Scientist: The target is an ASCH domain-containing protein from the TACK group: MKVLKFKGKYKSWIISGRKRSTIRMETSLNPGDLVYLEAGEERIGEAIIREVRELSLGEIDDDLAREDGFQSVDDLIDELISIYGDEIFNRRLKLIRFDLIGRD

The starting design is an 83-residue minibinder: NNWEGLSPGGREARARELKEEYKFIVDFLAKVARTSSKAYFERMAERVSEIMGEIMDEFASITEDNGLQYLMDELLEYVRANQ

Modelled complex:
């Protein structure tokens, strides 16, 4: 089973349903995949991948930012810069949407 | 910057890639100009300036043309009109 890893601070966001997506530079995940979620070194549980699609930064709107757990588009963009640096500006990224289906 | 040694078709394909990359950044800045504070726009514009310059320079070297400038000019016109 593939493992999808997050910063530890996102554990409570994922468990509460506040965070239901993640944005990555690359992914091998496909819709329908069963994955295990970890935040920091803490276990969360199992999830199903609902969707994997490409996007550029200009396509991020308020609804997408909130689904990702952020209060604003600016906050999400700042986090992506912090994680990935400036490479994100001139390329497509991967939007991964998931449903938590089981807790440990 | 890897266009050196490419065929004419390879150079044309590289120029198209550079234009697409530049447009991603312009589209992002246009979004920020519509939806965020002026301060946030200025911060993002400053942050991407080096990357945009690098893309513009490579495009100009391959094509002998400053044809990406019009995309930036359109963005700046939009920003001025909405202040």
């Amino acid at each position: 089973m593939k493992v999808l890893k997050f910063k530890g601070k996102y554990k409570s966001w994922i468990i509460s349903g506040r965070k239901r997506s993640t944005i990555r530079m690359e992914t091998s995940l496909n819709p329908g995949d069963l994955v295990y979620l970890e935040a920091g070194e803490e276990r969360i549980g199992e999830a199903i991948i609902r969707e994997v699609r490409e996007l550029s930064l200009g396509e991020i709107d308020d609804d997408l930012a909130r689904e990702d757990g952020f209060q604003s588009v600016d906050d999400l963009i700042d986090e992506l810069i912090s994680i990935y640096g400036d490479e994100i500006f001139n390329r497509r990224l991967k939007l991964i949407r998931f449903d938590l289906i089981g807790r440990d | 910057n890897n266009w050196e040694g490419l065929s004419p078709g390879g150079r044309e394909a590289r120029a198209r890639e550079l234009k697409e990359e530049y447009k991603f950044i312009v589209d992002f800045l246009a979004k920020v100009a519509r939806t965020s504070s002026k301060a946030y726009f200025e911060r993002m514009a400053e942050r991407v300036s080096e990357i945009m310059g690098e893309i513009m320079d490579e495009f100009a070297s391959i094509t002998e043309d400053n044809g990406l400038q019009y995309l930036m000019d359109e963005l700046l016109e939009y920003v001025r009109a909405n202040q």

Where do they meet?

Colleague: All structures and binding effects here are computed predictions, not measurements. The binder's first two helices cover a hydrophobic patch formed by target L57, I77, I81 and F89. Around it lie the target's acidic D74, D78 and D86, and the stretch N90, R91 and R92.

Scientist: Is a mutant with E21Y, R47W and I51N expected to keep, gain or lose binding?

Colleague: It is likely to lose a great deal. Originally, E21 in helix 1 hydrogen-bonds to target N90, while in helix 2, R47 forms a salt bridge with target D86 and I51 rests against it. The mutant cannot be placed reliably, so no single change can be blamed.

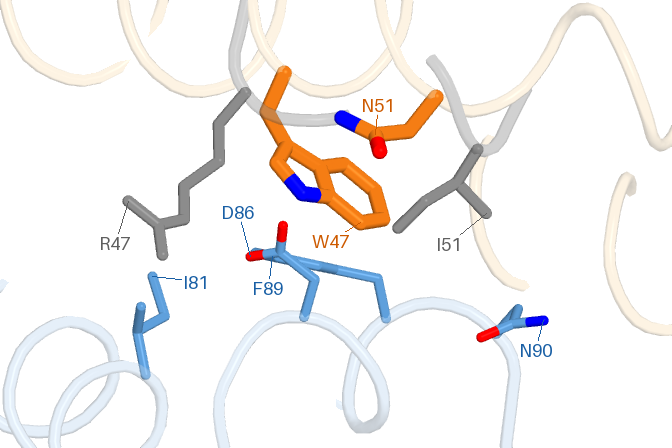
R47W and I51N overlaid on the earlier pose near target I81, D86, F89 and N90, with old side chains gray, new ones orange and target residues blue. Here and below, any dashes link polar atoms that lie close in one sampled model; the text follows the consensus of the predictions, so the two can differ.

Scientist: How would you characterise I25A, Y40R and R47E?

Colleague: Unfavourable: predicted binding suffers. Binder I25 in helix 1 leaves target F89 and N90, and position 40 in helix 2 leaves target D74 and D78. The binder settles elsewhere, its E47 pairing with target R50 and its R40 bonding to the backbone of target I101.

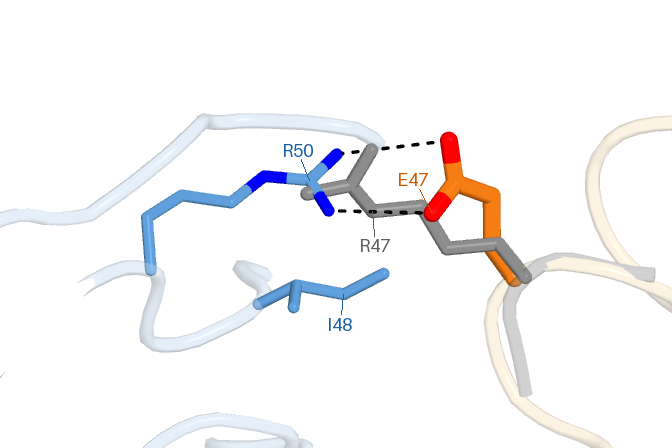
R47E near target I48 and R50, with the old binder overlaid on the new pose.

Scientist: Following I25A, Y40K and M44R, how does the binder compare with the start?

Colleague: It is predicted to bind far worse. M44 in helix 2 lies against target I81; R44 instead forms salt bridges with target D74 and D78. Binder K40 also pairs with that D78, but binder R43 loses it, and A25 hardly reaches target F89. Extra charges apparently cannot replace the lost packing.

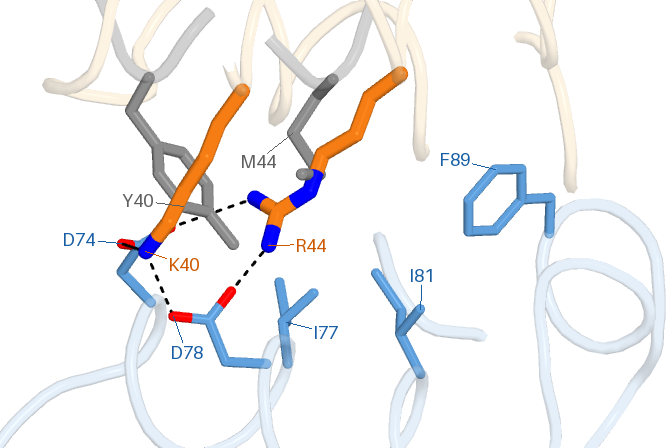
M44R and Y40K near target D74, I77, D78, I81 and F89.

Scientist: If the binder carried E20H, would binding get stronger?

Colleague: No, it is expected to weaken. E20 in helix 1 forms a salt bridge with target R92, whereas the mostly neutral histidine finds no lasting partner. Binder F24 also loses target N90 and R91, suggesting that the bridge steadies this edge.

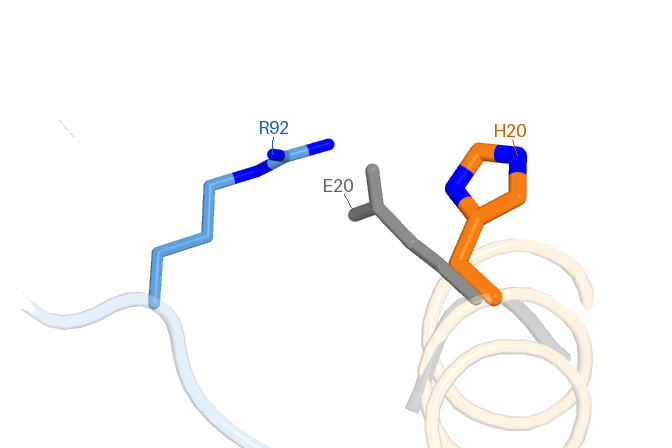
E20H with target R92.

Scientist: Should E4D, F24I and Y40K keep, gain or lose binding?

Colleague: A large loss is likely. Binder E4, in a loop, has no stable contact, but F24 in helix 1 lies against target S56 and N90 through R92, and Y40 hydrogen-bonds to target D74 and D78. No dependable pose emerges to show what replaces these interactions.

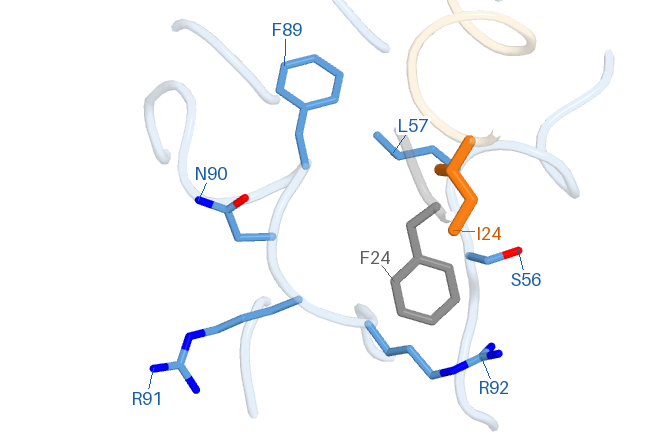
F24I with target S56, L57 and F89 through R92.

Scientist: What is the effect of F24I, V48T and I51L?

Colleague: Favourable: predicted binding improves, and this becomes the best design so far. The smaller I24 keeps target N90 and R91 while giving up S56 and R92. In helix 2, T48 meets target F89 as the similarly shaped valine does, and position 51 switches from target D86 to N90. All three changes carry forward, though this mutant cannot divide the credit.

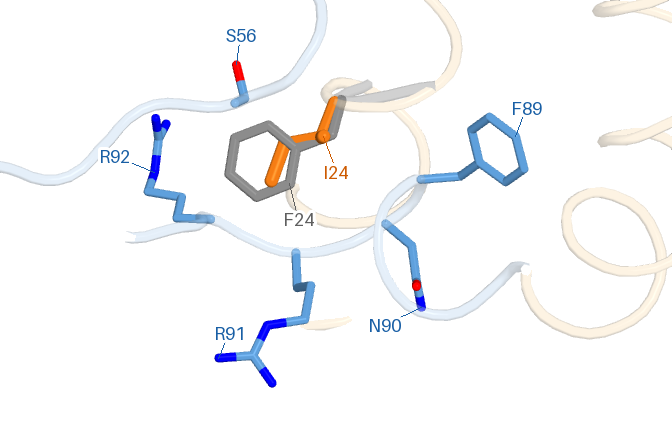
F24I with target S56 and F89 through R92.

Scientist: After E20K, F28Y and T48N, how does it compare with that design?

Colleague: Modelled binding is far worse. F28 in helix 1 normally nestles among target L57, G58, I77 and F89. Here the pose shifts: Y28 hydrogen-bonds to target D86, K20 leaves target R92 for G58 and I60, and N48 meets target N90. Charge reversal and added polarity may both disfavour the original fit.

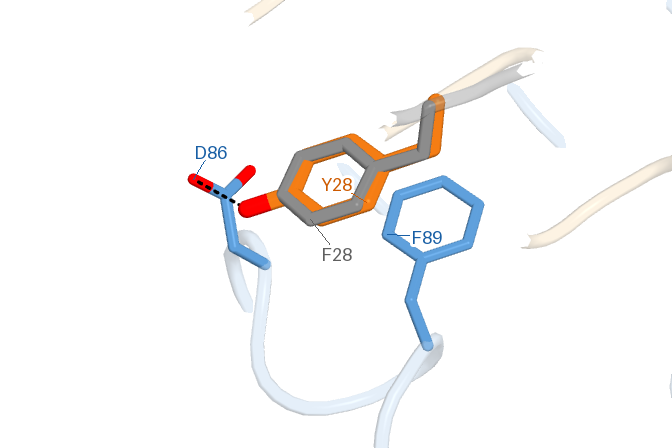
F28Y near target D86 and F89, with the old binder overlaid on the new pose.

Scientist: Would I25S alone strengthen binding?

Colleague: No, it is predicted to weaken sharply. Isoleucine fits against target F89 and N90, while serine offers a hydrogen bond to the F89 backbone. That bond seems a poor trade for hydrophobic bulk.

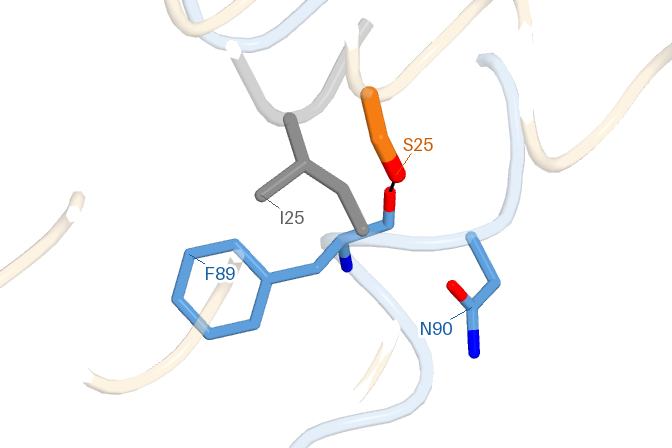
I25S with target F89 and N90.

Scientist: Is S36K expected to keep, gain or lose binding?

Colleague: It is likely to lose heavily. Binder S36, in the loop between the first two helices, hydrogen-bonds to target D74. Lysine makes a salt bridge there, but binder Y40 loses its bond to the D74 backbone and contacts shift along helix 1. The longer side chain may disturb how the binder sits.

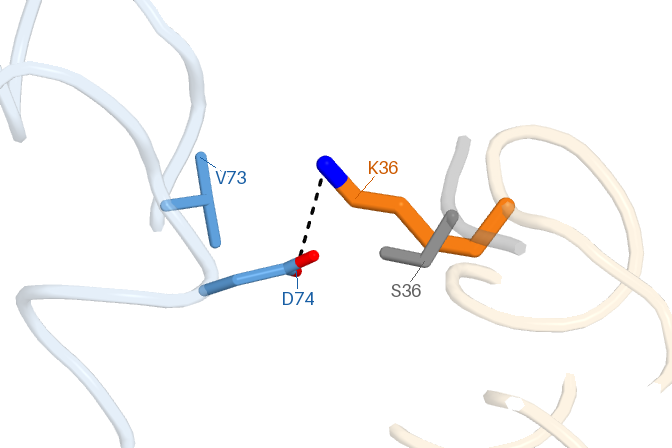
S36K with target V73 and D74.

Scientist: How would you describe I24N, L51I and M72Q?

Colleague: Very unfavourable for predicted binding. N24 touches target S56 instead of N90 and R91, and binder E20 loses its bridge to target R92. Binder I51 adds target D86 and F89 to its N90 contact, evidently without compensating. Position 72, in helix 3, stays off the interface.

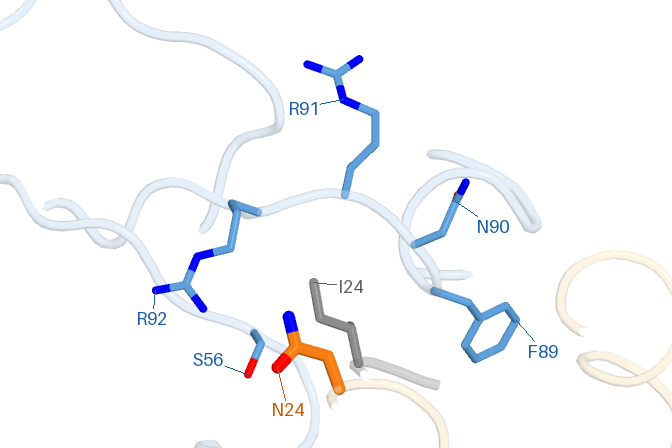
I24N with target S56 and F89 through R92.

Scientist: With I24F, T48V and L51R, how does it compare with the best design so far?

Colleague: It is predicted to bind much worse. F24 and V48 restore starting residues, while R51 only grazes target N90, where leucine sits snugly. The bridge from binder E20 to target R92 also disappears. Arginine may suit position 51 poorly, but the reversions could contribute.

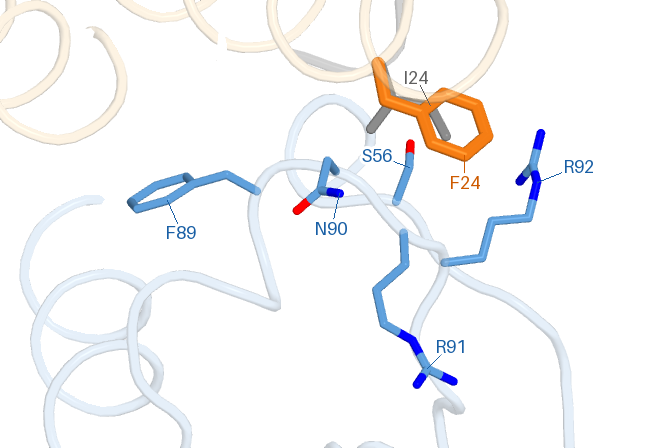
I24F with target S56 and F89 through R92.

Scientist: Would F28N make binding stronger?

Colleague: No, it is expected to be far weaker, with no trustworthy pose. The binder's ring spans target L57, I77 and F89, a greasy surface that a small polar amide probably cannot cover.

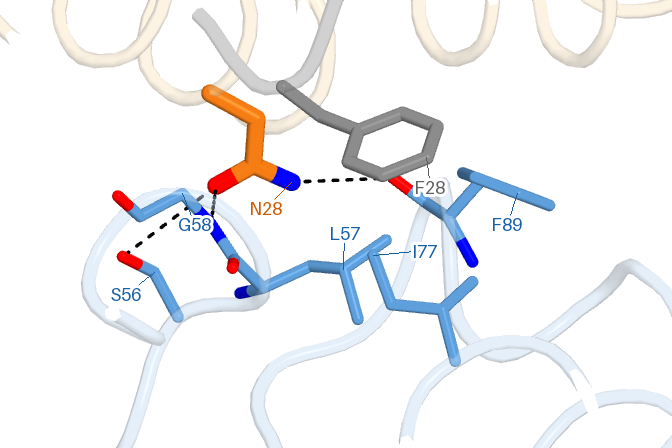
F28N with target S56, L57, G58, I77 and F89.

Scientist: Do E21Q, Y40G and R43Q keep, gain or lose binding?

Colleague: They likely lose much of it, and the binder's placement becomes uncertain. Glycine removes the ring lying on target D74 and D78 and may loosen helix 2. In that helix, Q43 lacks the charge that pairs with target D78, while E21Q alters a hydrogen-bond partner of target N90.

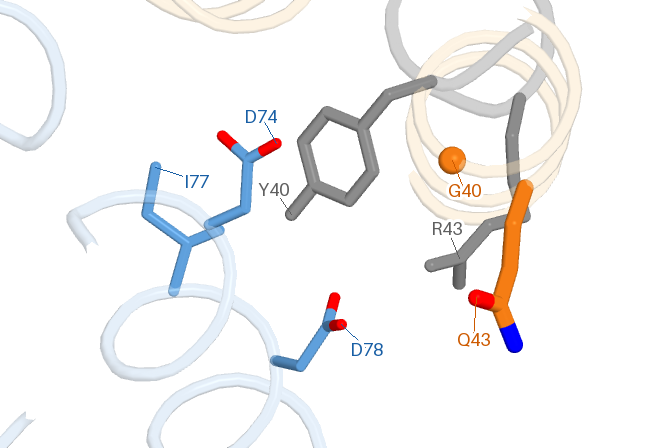
Y40G and R43Q overlaid on the earlier pose near target D74, I77 and D78.

Scientist: What effect does R43K have?

Colleague: Neutral: predicted binding is about the same, and arginine stays. Lysine only brushes target D78, so this particular salt bridge seems dispensable, at least while a positive charge remains nearby.

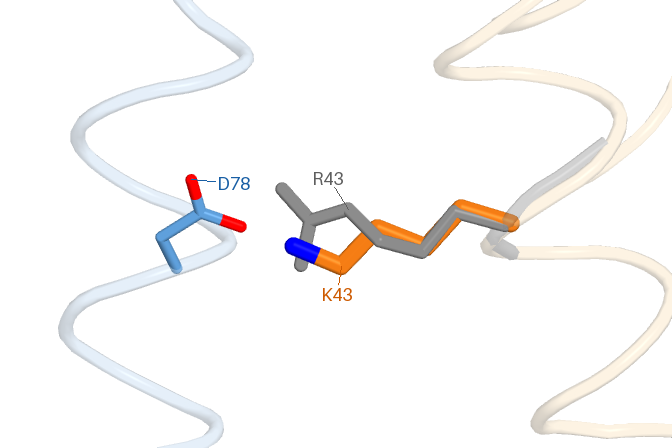
R43K with target D78.

Scientist: Following I25Q, R43H and I55Q, how does the binder compare?

Colleague: Computed binding is far worse, and no clear pose forms. The changes replace hydrophobic I25 beside target F89, the arginine paired with target D78, and I55 in helix 2, which skims target N90. Given I25S, I suspect position 25, though it is not isolated here.

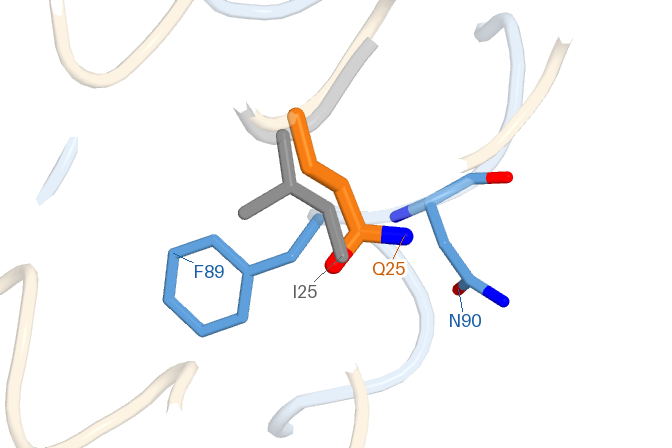
I25Q overlaid on the earlier pose near target F89 and N90.

Scientist: If it carried I24L, I25P and K38E, would it bind more strongly?

Colleague: No, predicted binding falls steeply, leaving the new contacts uncertain. Binder I24 and I25 normally cover target F89 through R91, and proline may distort their helix because it cannot donate a backbone hydrogen bond. K38, in helix 2, has no regular target partner.

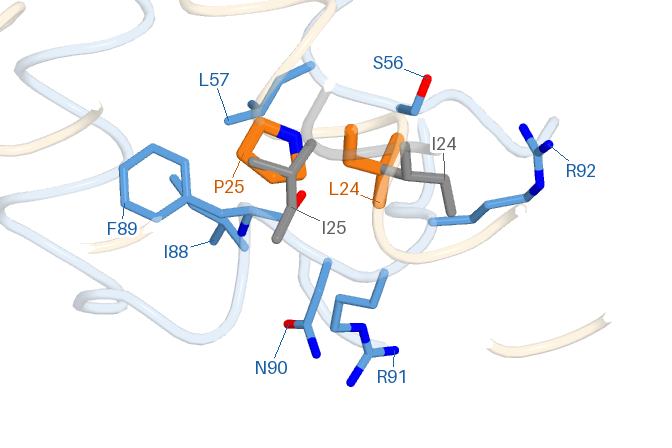
I24L and I25P overlaid on the earlier pose near target S56, L57 and I88 through R92.

Scientist: Is A60I expected to keep, gain or lose binding?

Colleague: It is likely to gain, and it carries forward as the best design so far. Neither side chain at this helix 2 position holds a target contact. Elsewhere, binder I55 closes onto target N90, and R47 shifts its packing from target I81 to D86. The larger residue may adjust the helix, but direct contacts do not explain the gain.

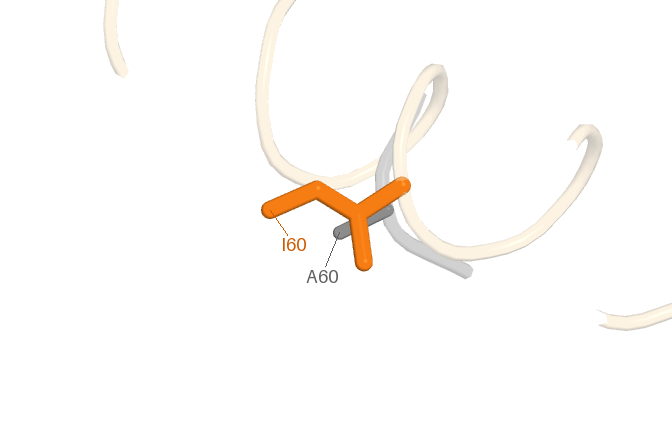
A60I, with no target residue close enough to be drawn.

Scientist: How would you characterise I24F on that design?

Colleague: Unfavourable: modelled binding suffers. Isoleucine here touches target S56, N90 and R91; phenylalanine keeps these and adds R92. Wider contact does not explain a loss, so perhaps the compact, branched shape simply fits better.

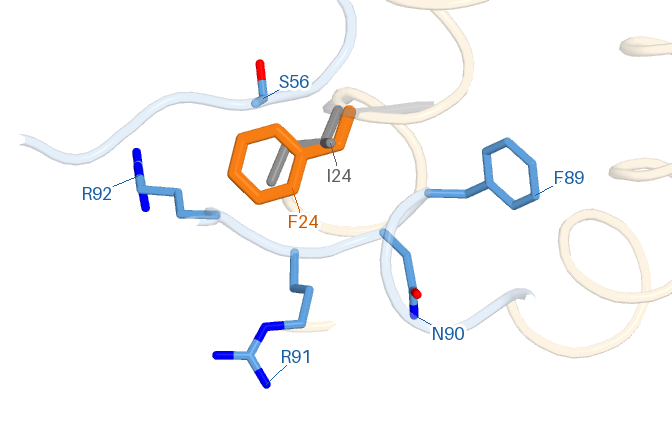
I24F with target S56 and F89 through R92.

Scientist: After K19L, I24L and I25A, how does it compare with the best design so far?

Colleague: It is predicted to bind far worse. Position 19 in helix 1 stays off the interface, and L24 trades target S56 for R92. A25 makes a backbone hydrogen bond with target F89 but loses isoleucine's packing against F89 and N90, again suggesting that bulk matters there.

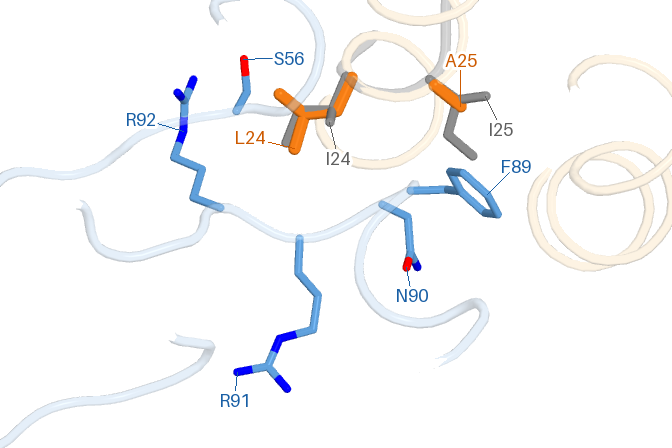
I24L and I25A with target S56 and F89 through R92.

Scientist: Which design is best overall?

Colleague: The one carrying F24I, V48T, I51L and A60I, which has a confidently modelled interface and is predicted to bind far better than the start: NNWEGLSPGGREARARELKEEYKIIVDFLAKVARTSSKAYFERMAERTSELMGEIMDEFISITEDNGLQYLMDELLEYVRANQ

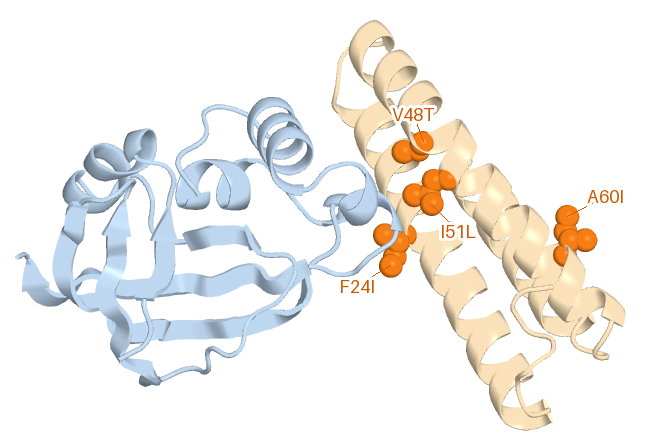
The final complex, with the target pale blue, the binder pale orange and side chains that differ from the start as orange spheres.

Scientist: So what does this target want from a binder?

Colleague: The predictions favour a hydrophobic centre around target F89: binder F28 reaching target L57 and I77, I25 against target F89 and N90, and M44 against target I81 and F89. At binder position 24, isoleucine is preferred to phenylalanine. Binder T48 and L51 fit beside target F89 and N90, though their individual worth is unresolved, and isoleucine at binder position 60 seems to help indirectly.

Around the rim, they favour acidic E20 facing target R92 and small S36 facing target D74. The best design also keeps E21 bonded to target N90, K31 to the backbone of target I60, Y40 to target D78 and R47 to target D86. Binder position 43 accepts arginine or lysine.

They argue against small or polar residues at binder positions 25 and 28 and, less directly, against proline or glycine in the contacting helices. Extra salt bridges do not appear to pay when they cost existing packing or hydrogen bonds.